User: A phenylalanine in a loop is the only aromatic residue at this site on a LysR family transcriptional regulator from Arcobacteraceae. How does an antibody Fv fit around it?

Target: MDSNLLKVFVEVANEKSISKGALNLGFAQSNVTSRIQQLEKSLGVSLFHRVPKGVILTTEGEKLYSYAVKIVKKLNLQIMKCKI

Starting Fv: VH: DVQLQESGPSLVKPSQTLSLTCSVTGDYVFIHMYSWIRKFPGNRLEYMGFVNLLGQTYYNPSLKSRISITRDTSKNQYYLDLNSVTTEDTATYYCANGSETYWGQGTLVTVSA VL: DIVLTQSPATLSVTPGNSVSLSCRASQSVGEKLHWYQQKSHESPRLLIKYTDELASGIPSRFSGSGSGTDFTLSINSVETEDFGMYFCQQVKSQPSTFGGGTKLEIK

Structure prediction before any mutation:
């Protein structure tokens, strides 16, 4: 699992918008869409529902979100331990 | 809570390279893109460019390949190099995150002979 | 580049009164316009994102409206801490650009 895919997923979930997430990440929107689709394919589930105002998490998306936050924080903690 | 802080020389001579560092501390786990913005005398703001979580960069065409933005993710530091400066590059330089909710304090750089 | 024109350049107001600040774009930016406050010797502070979304920690007396090319920042019942510079920013097209600012000062 590429940690960058999880970071993209978390940002889109936080903004409830692929467009706003892409802007905050400095990516083209098509790149973010592609990365979300890649993640969904690798997990075999849909992570977002499309709605008129953007996206909302599916049940599977909510579960992944809690794990993704933990995984990204663990990677950041390993980097901080190396600084000491 | 996230803090950004710019550092570097406050005075640079014309034709030299202006080099600044943005140091990021705190809970930056979900901050993946960093920008440089400058404010000229007279309150004009200019977006200079960014580096994203993949190390890809965007540069404002107005800077005509004089700009380089790099990073050291192990130090959580982001760097601005601006080559061949003139007095027109005198400004306060800021770093900011991608959503622009966190800004550094800014550092005034004067370009003078 | 998309040019943002802010008006008026200076706005004098007595605390307690309400004001509106204008930002006009040279071409449509949809809803992709942000508003910042900057006080003397401080960094810009995000007030409104995407035309009308209040940023975290910003008082509800601030609000935004508009679309396309015409945008307004409204401050209901101005307080003494609100005096300073206000900038708009478009994030529709690269490079992102800023307006020239409106100075809000005490009358």
């Amino acid at each position: 699992m590429d940690s960058n895919l999880l970071k993209v997923f978390v940002e889109v979930a936080n903004e409830k918008s692929i467009s706003k997430g892409a802007l905050n990440l400095g990516f083209a929107q098509s790149n973010v869409t592609s990365r979300i689709q890649q993640l969904e394919k690798s997990l075999g589930v849909s992570l977002f529902h499309r709605v008129p105002k953007g996206v909302i998490l599916t049940t599977e998306g909510e579960k992944l979100y809690s794990y993704a936050v933990k995984i990204v924080k663990k990677l950041n903690l390993q980097i901080m331990k190396c600084k000491i | 809570d996230v803090q950004l802080q710019e550092s570097g020389p406050s005075l640079v001579k014309p034709s030299q390279t202006l080099s600044l560092t943005c140091s990021v501390t705190g809970d930056y786990v979900f901050i993946h893109m960093y920008s440089w913005i400058r404010k000229f005398p007279g309150n004009r703001l200019e977006y200079m460019g960014f580096v994203n979580l993949l190390g890809q960069t965007y540069y404002n065409p107005s800077l005509k390949s004089r700009i380089s933005i790099t990073r050291d993710t192990s130090k959580n530091q982001y760097y601005l190099d601006l080559n061949s400066v003139t007095t027109e590059d005198t400004a306060t330089y800021y770093c900011a995150n991608g959503s622009e909710t966190y800004w550094g304090q800014g550092t005034l750089v004067t370009v003078s002979a | 580049d998309i040019v943002l024109t802010q008006s008026p350049a200076t706005l004098s107001v007595t605390p307690g009164n309400s004001v509106s600040l204008s930002c006009r774009a040279s071409q449509s930016v949809g809803e992709k316009l942000h508003w910042y406050q900057q006080k003397s010797h401080e960094s810009p502070r995000l007030l409104i994102k995407y035309t009308d979304e209040l940023a975290s920690g910003i008082p509800s007396r601030f609000s935004g409206s508009g679309s396309g090319t015409d945008f307004t920042l409204s401050i209901n019942s101005v307080e003494t801490e609100d005096f300073g510079m206000y900038f708009c920013q478009q994030v529709k097209s690269q490079p992102s650009t800023f307006g020239g600012g409106t100075k809000l000062e005490i009358k």

Advisor: With numbering sequential along each chain, that is target F27, which meets heavy-chain CDR-H2. CDR-H1 lies along the target's helices, and the light chain reaches target K20 and L23. All structures and effects of edits here are computed predictions, not measurements. Each trial is compared with the template, the best design so far, which only an improvement replaces.

User: Would you expect heavy-chain Y28F/I31L/L53T to help this binder engage the target?

Advisor: No, it should hinder engagement greatly, and no reliable pose emerges. Y28F removes the hydroxyl that can bond to target K83, and L53T shortens a leucine resting against target N4 and F27. I31 has no steady contact to lose.

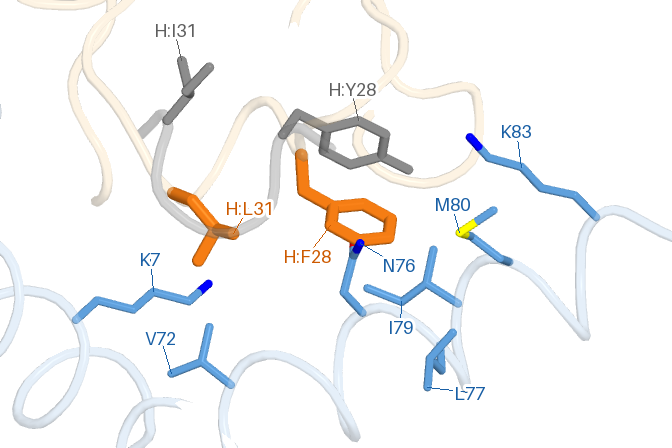
Heavy-chain Y28F/I31L overlaid on the template pose near target K7, N76 and K83, with old side chains gray, new ones orange and target residues blue. Dashes in these pictures mark polar contacts in a single prediction; some don't hold up in repeat predictions, and the text doesn't count them.

User: If I introduce heavy-chain F30L/F50I/L53R, does binding go down?

Advisor: Yes, predicted binding drops sharply, leaving the pose uncertain. The edits remove rings from target V10, V69 and V72 (F30) and target G26 (F50). Arginine at 53 also brings positive charge near target K7, which may be unfavorable.

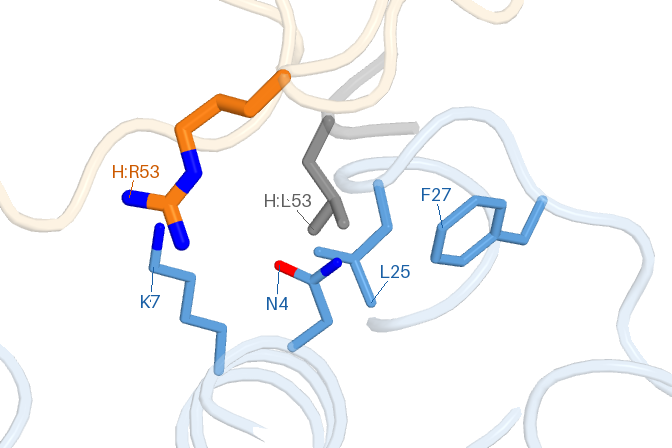
Heavy-chain L53R overlaid on the template pose beside target N4, K7 and F27.

User: What does heavy-chain H32A/F50W/L53V do to binding?

Advisor: It greatly weakens predicted binding, with no dependable pose. Alanine probably cannot reach target K7 and L25 as histidine does, tryptophan may crowd target G26, and valine offers target F27 less surface.

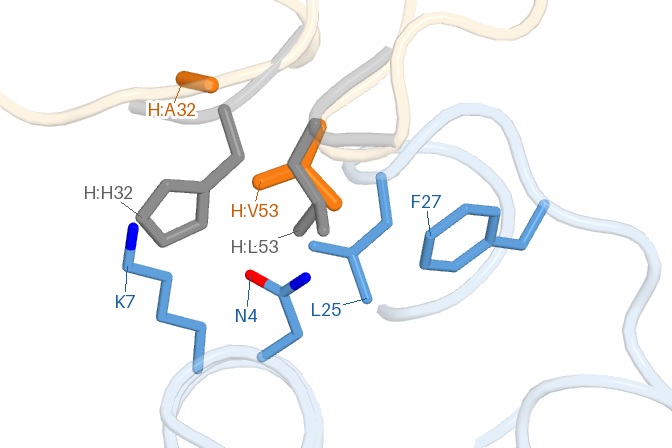
Heavy-chain L53V/H32A overlaid on the template pose among target N4, K7, L25 and F27.

User: Would you expect heavy-chain F30R/H32R to help?

Advisor: Yes, it should help greatly, and this becomes the template. Position 30 leaves the target's valines for salt bridges with target E11 and E15. Position 32 moves from target K7 and L25 to E11 and N24, while heavy-chain Y28 gains contacts with target N76, L77 and M80. Positive charge plausibly suits the acidic patch, though the arginines' shares cannot be separated.

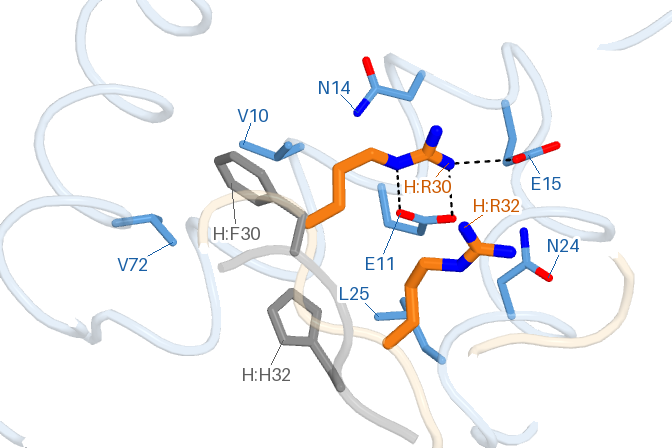
Heavy-chain F30R/H32R near target V10, E11, E15 and N24.

User: If I introduce heavy-chain I31L/L53T, does binding go down?

Advisor: Yes, it is predicted to drop steeply, without a settled pose. I31 now touches target K7, so its branching may matter, and threonine is a small, polar substitute for the leucine against target F27.

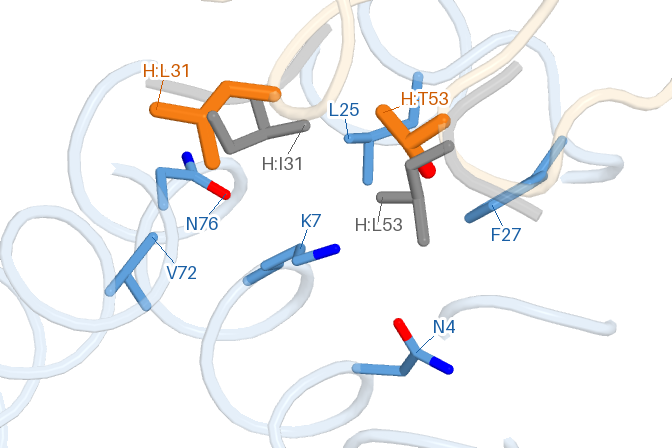
Heavy-chain I31L/L53T near target N4, K7 and F27.

User: What does heavy-chain Y28F/S99A do to binding?

Advisor: It weakens predicted binding. Phenylalanine keeps the tyrosine's contacts with target N76, L77 and M80. In CDR-H3, alanine keeps the backbone hydrogen bond to target N24 but loses serine's side-chain bond to it, a possible cause.

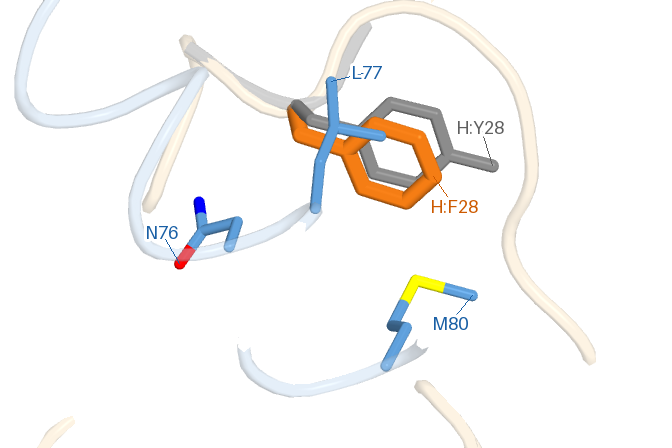
Heavy-chain Y28F beside target N76, L77 and M80.

User: Would you expect heavy-chain Y28F with light-chain K32L to help?

Advisor: No, it should hinder engagement badly. Light-chain position 32 still touches target L23, but heavy-chain position 28 loses target L77, heavy-chain L54 loses target N4, and heavy-chain S99 loses target L23. These small losses do not readily explain so large a drop.

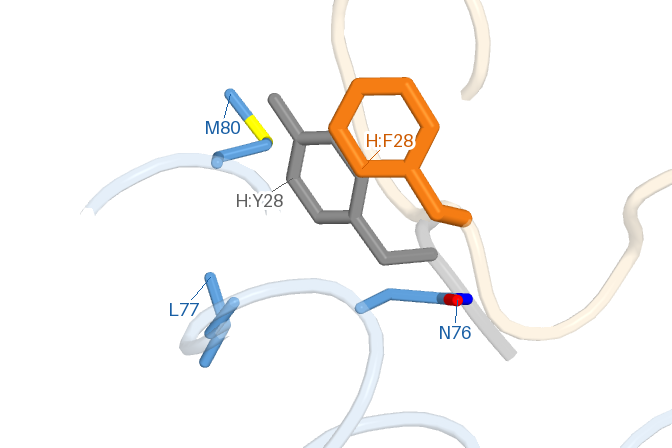
Heavy-chain Y28F with target N76, L77 and M80.

User: If I introduce heavy-chain M33A with light-chain K32L, does binding go down?

Advisor: Yes, predicted binding falls heavily and the pose becomes unreliable. M33 bonds backbone to backbone with target N24 and lies against target L25 and G26, where a helix ends. Alanine probably leaves a gap there, while K32L removes a charge beside target L23.

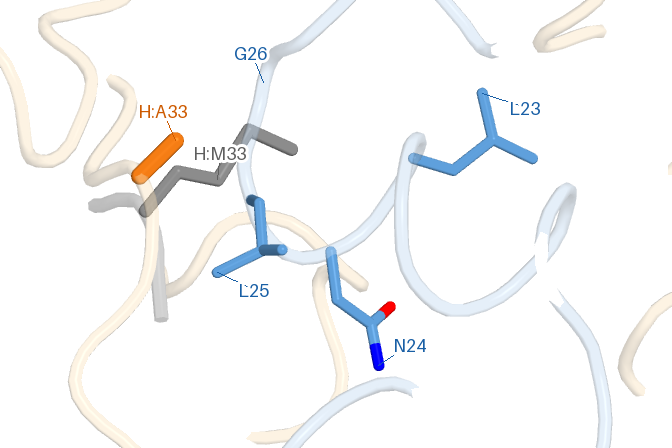
Heavy-chain M33A beside target L23, N24, L25 and G26.

User: What does heavy-chain M33A/L53T do to binding?

Advisor: It weakens modelled binding severely, with no trustworthy pose. Both side chains shrink, which would strip cover from the continuous stretch of target L25, G26 and F27.

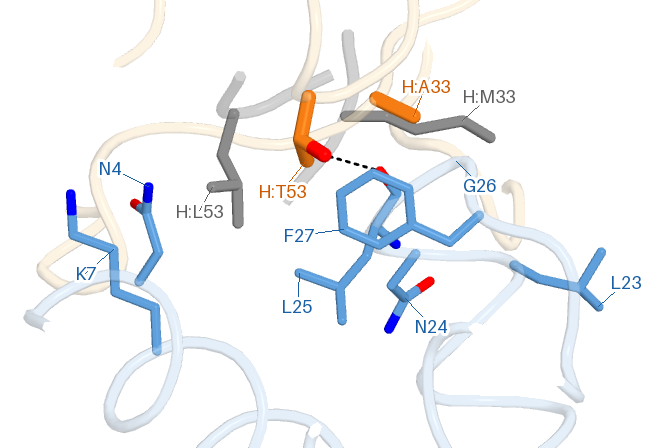
Heavy-chain M33A/L53T around target N4, L25, G26 and F27.

User: Would you expect heavy-chain M33A with light-chain K92G to help?

Advisor: No, it should hinder engagement greatly, and the pose is unresolved. K92 has no steady target contact, although glycine could loosen CDR-L3. Suspicion falls on M33A, which fares poorly with every partner.

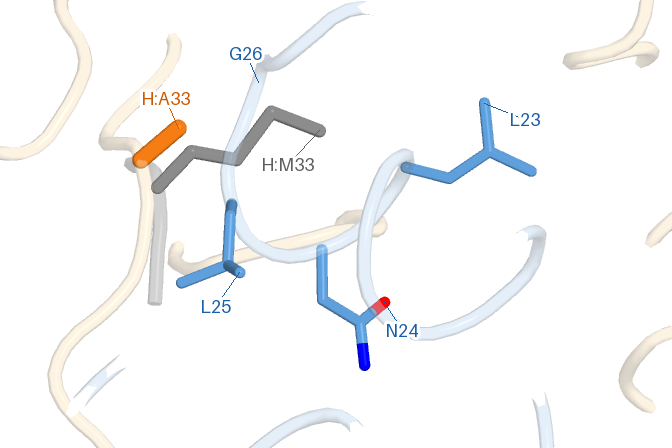
Heavy-chain M33A facing target N24, L25 and G26.

User: If I introduce heavy-chain L53A with light-chain Y50D, does binding go down?

Advisor: Yes, the predicted drop is large, and no convincing pose remains. Alanine withdraws surface from target N4 and F27. Aspartate might attract target K20, but it cannot cover K20 and L23 as the tyrosine ring does.

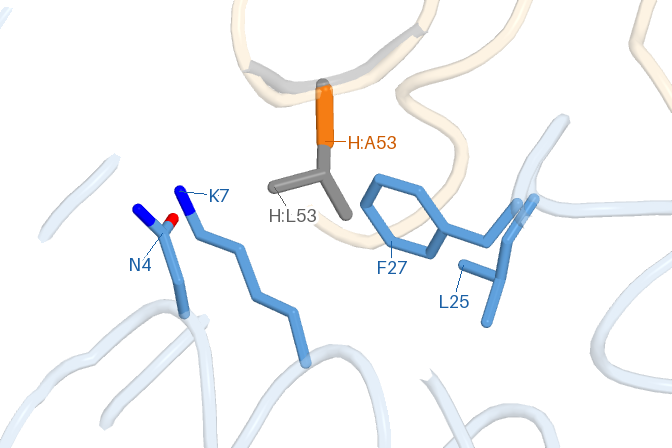
Heavy-chain L53A overlaid on the template pose near target N4, K7 and F27.

User: What does heavy-chain M33K with light-chain K32L do to binding?

Advisor: It strengthens predicted binding, and the pair enters the template. Lysine keeps methionine's contacts and adds a hydrogen bond to the backbone of target L23, while the new leucine only grazes L23. Heavy-chain R32 also gains a salt bridge to target E15. A long side chain with a positive tip plausibly suits the free carbonyls at a helix end, though M33K is not tested alone.

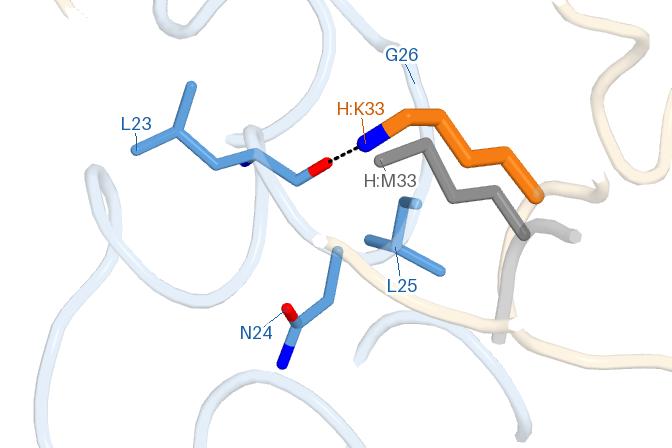
Heavy-chain M33K against target L23, N24, L25 and G26.

User: Would you expect heavy-chain K33E with light-chain E53Q to help?

Advisor: No, it should hinder engagement strongly, with no clear pose. Glutamate cannot donate lysine's hydrogen bond to the target L23 backbone, and glutamine gives up the salt bridge to target K20. Either loss could be responsible.

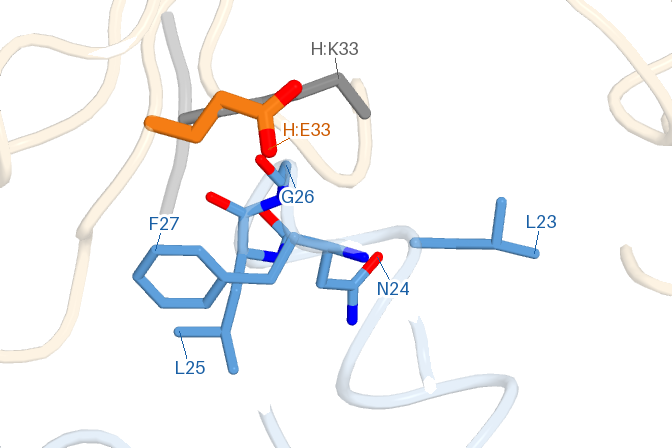
Heavy-chain K33E overlaid on the template pose by target L23, N24 and G26.

User: If I introduce heavy-chain G26S/Y28Q/N52T, does binding go down?

Advisor: Yes, computed binding falls sharply and the pose is in doubt. Heavy-chain G26 bonds through its backbone to target N76, and serine may restrict that geometry. Y28Q removes a ring now lying against target V72 and K73. Threonine may not reproduce N52's hydrogen bond to the backbone of target G26.

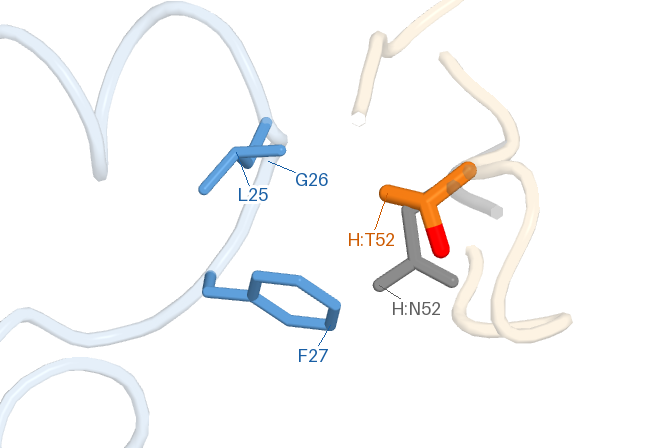
Heavy-chain N52T overlaid on the template pose near target L25, G26 and F27.

User: What does heavy-chain Y28I/R30L with light-chain K49H do to binding?

Advisor: It weakens predicted binding greatly. Position 28 trades target V72 and K73 for a backbone bond to target N76. Position 30, which in this template touches target I79 rather than the glutamates, moves to target V10. Light-chain position 49 loses its faint contact with target E15. Losing a ring and positive charge may both contribute.

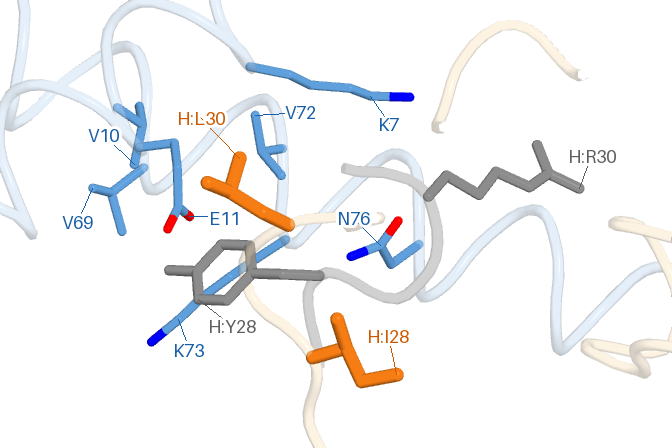
Heavy-chain Y28I/R30L among target V10, E11, V72, K73 and N76.

User: Would you expect heavy-chain R32Y/N52D with light-chain Y50W to help?

Advisor: No, it should hinder engagement substantially. Tyrosine touches target L25 but forfeits arginine's salt bridges to target E11 and E15, and aspartate loses the bond to the backbone of target G26. Tryptophan adds a hydrogen bond to target E15 and the light chain's salt bridges rearrange, apparently without compensating.

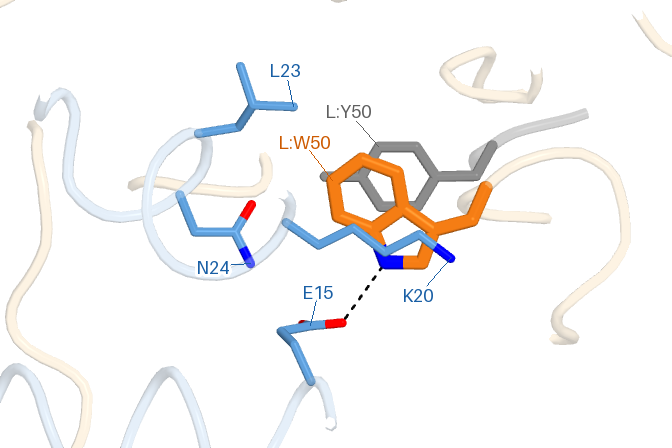
Light-chain Y50W beside target E15, K20 and L23.

User: If I introduce heavy-chain V29L/R32K with light-chain Y50F, does binding go down?

Advisor: No, predicted binding goes up, making this the template. Where valine only brushes target N76, leucine reaches target V69, V72 and K73 and bonds to N76 through its backbone. Lysine stays against target E11 and N24 without arginine's salt bridges, and phenylalanine keeps target K20 and L23 covered. Fuller hydrophobic contact at 29 is a plausible but unisolated cause.

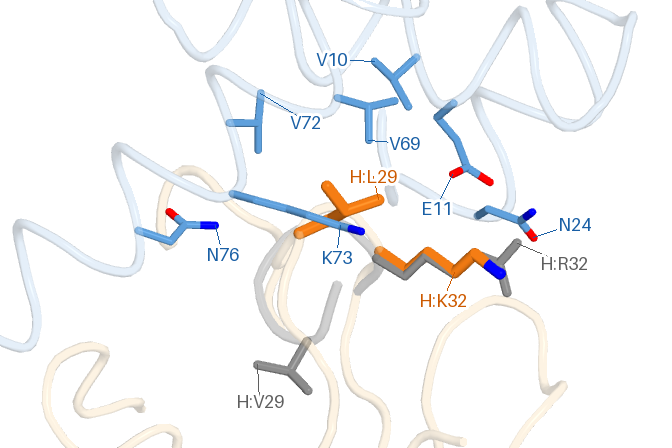
Heavy-chain V29L/R32K near target E11, N24, V69, V72 and N76, with the old binder overlaid on the new pose.

User: Which design is best overall, and what does this target want?

Advisor: The best carries heavy-chain V29L/F30R/H32K/M33K and light-chain K32L/Y50F. It has a confidently modelled interface and is predicted to bind far better than the start.

Final Fv: VH: DVQLQESGPSLVKPSQTLSLTCSVTGDYLRIKKYSWIRKFPGNRLEYMGFVNLLGQTYYNPSLKSRISITRDTSKNQYYLDLNSVTTEDTATYYCANGSETYWGQGTLVTVSA VL: DIVLTQSPATLSVTPGNSVSLSCRASQSVGELLHWYQQKSHESPRLLIKFTDELASGIPSRFSGSGSGTDFTLSINSVETEDFGMYFCQQVKSQPSTFGGGTKLEIK

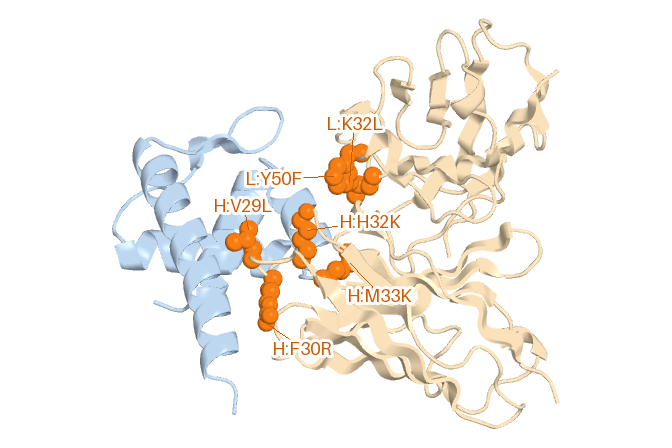
The final complex, with the target pale blue, the binder pale orange and side chains that differ from the start as orange spheres.

Because edits come in groups, individual preferences are inferences. In CDR-H1, the predictions favor tyrosine at 28 near target K73 and N76, leucine at 29 against target V69 and V72, and positive side chains at 30 and 32. Position 32 faces target E11, while R30's partners shift, ending at target N76 and M80. Position 33 seems to need length, preferably lysine bonding to the target L23 backbone.

Elsewhere they favor keeping heavy-chain N52 and L53 against target G26 and F27, and heavy-chain S99 bonded to target N24. On the light chain, they favor tyrosine or phenylalanine at 50 over target K20 and L23, with E53 pairing with K20.

They disfavor replacing heavy-chain Y28 or L53, putting alanine or glutamate at heavy-chain 33, and giving up the hydrogen bonds to target N24 and G26.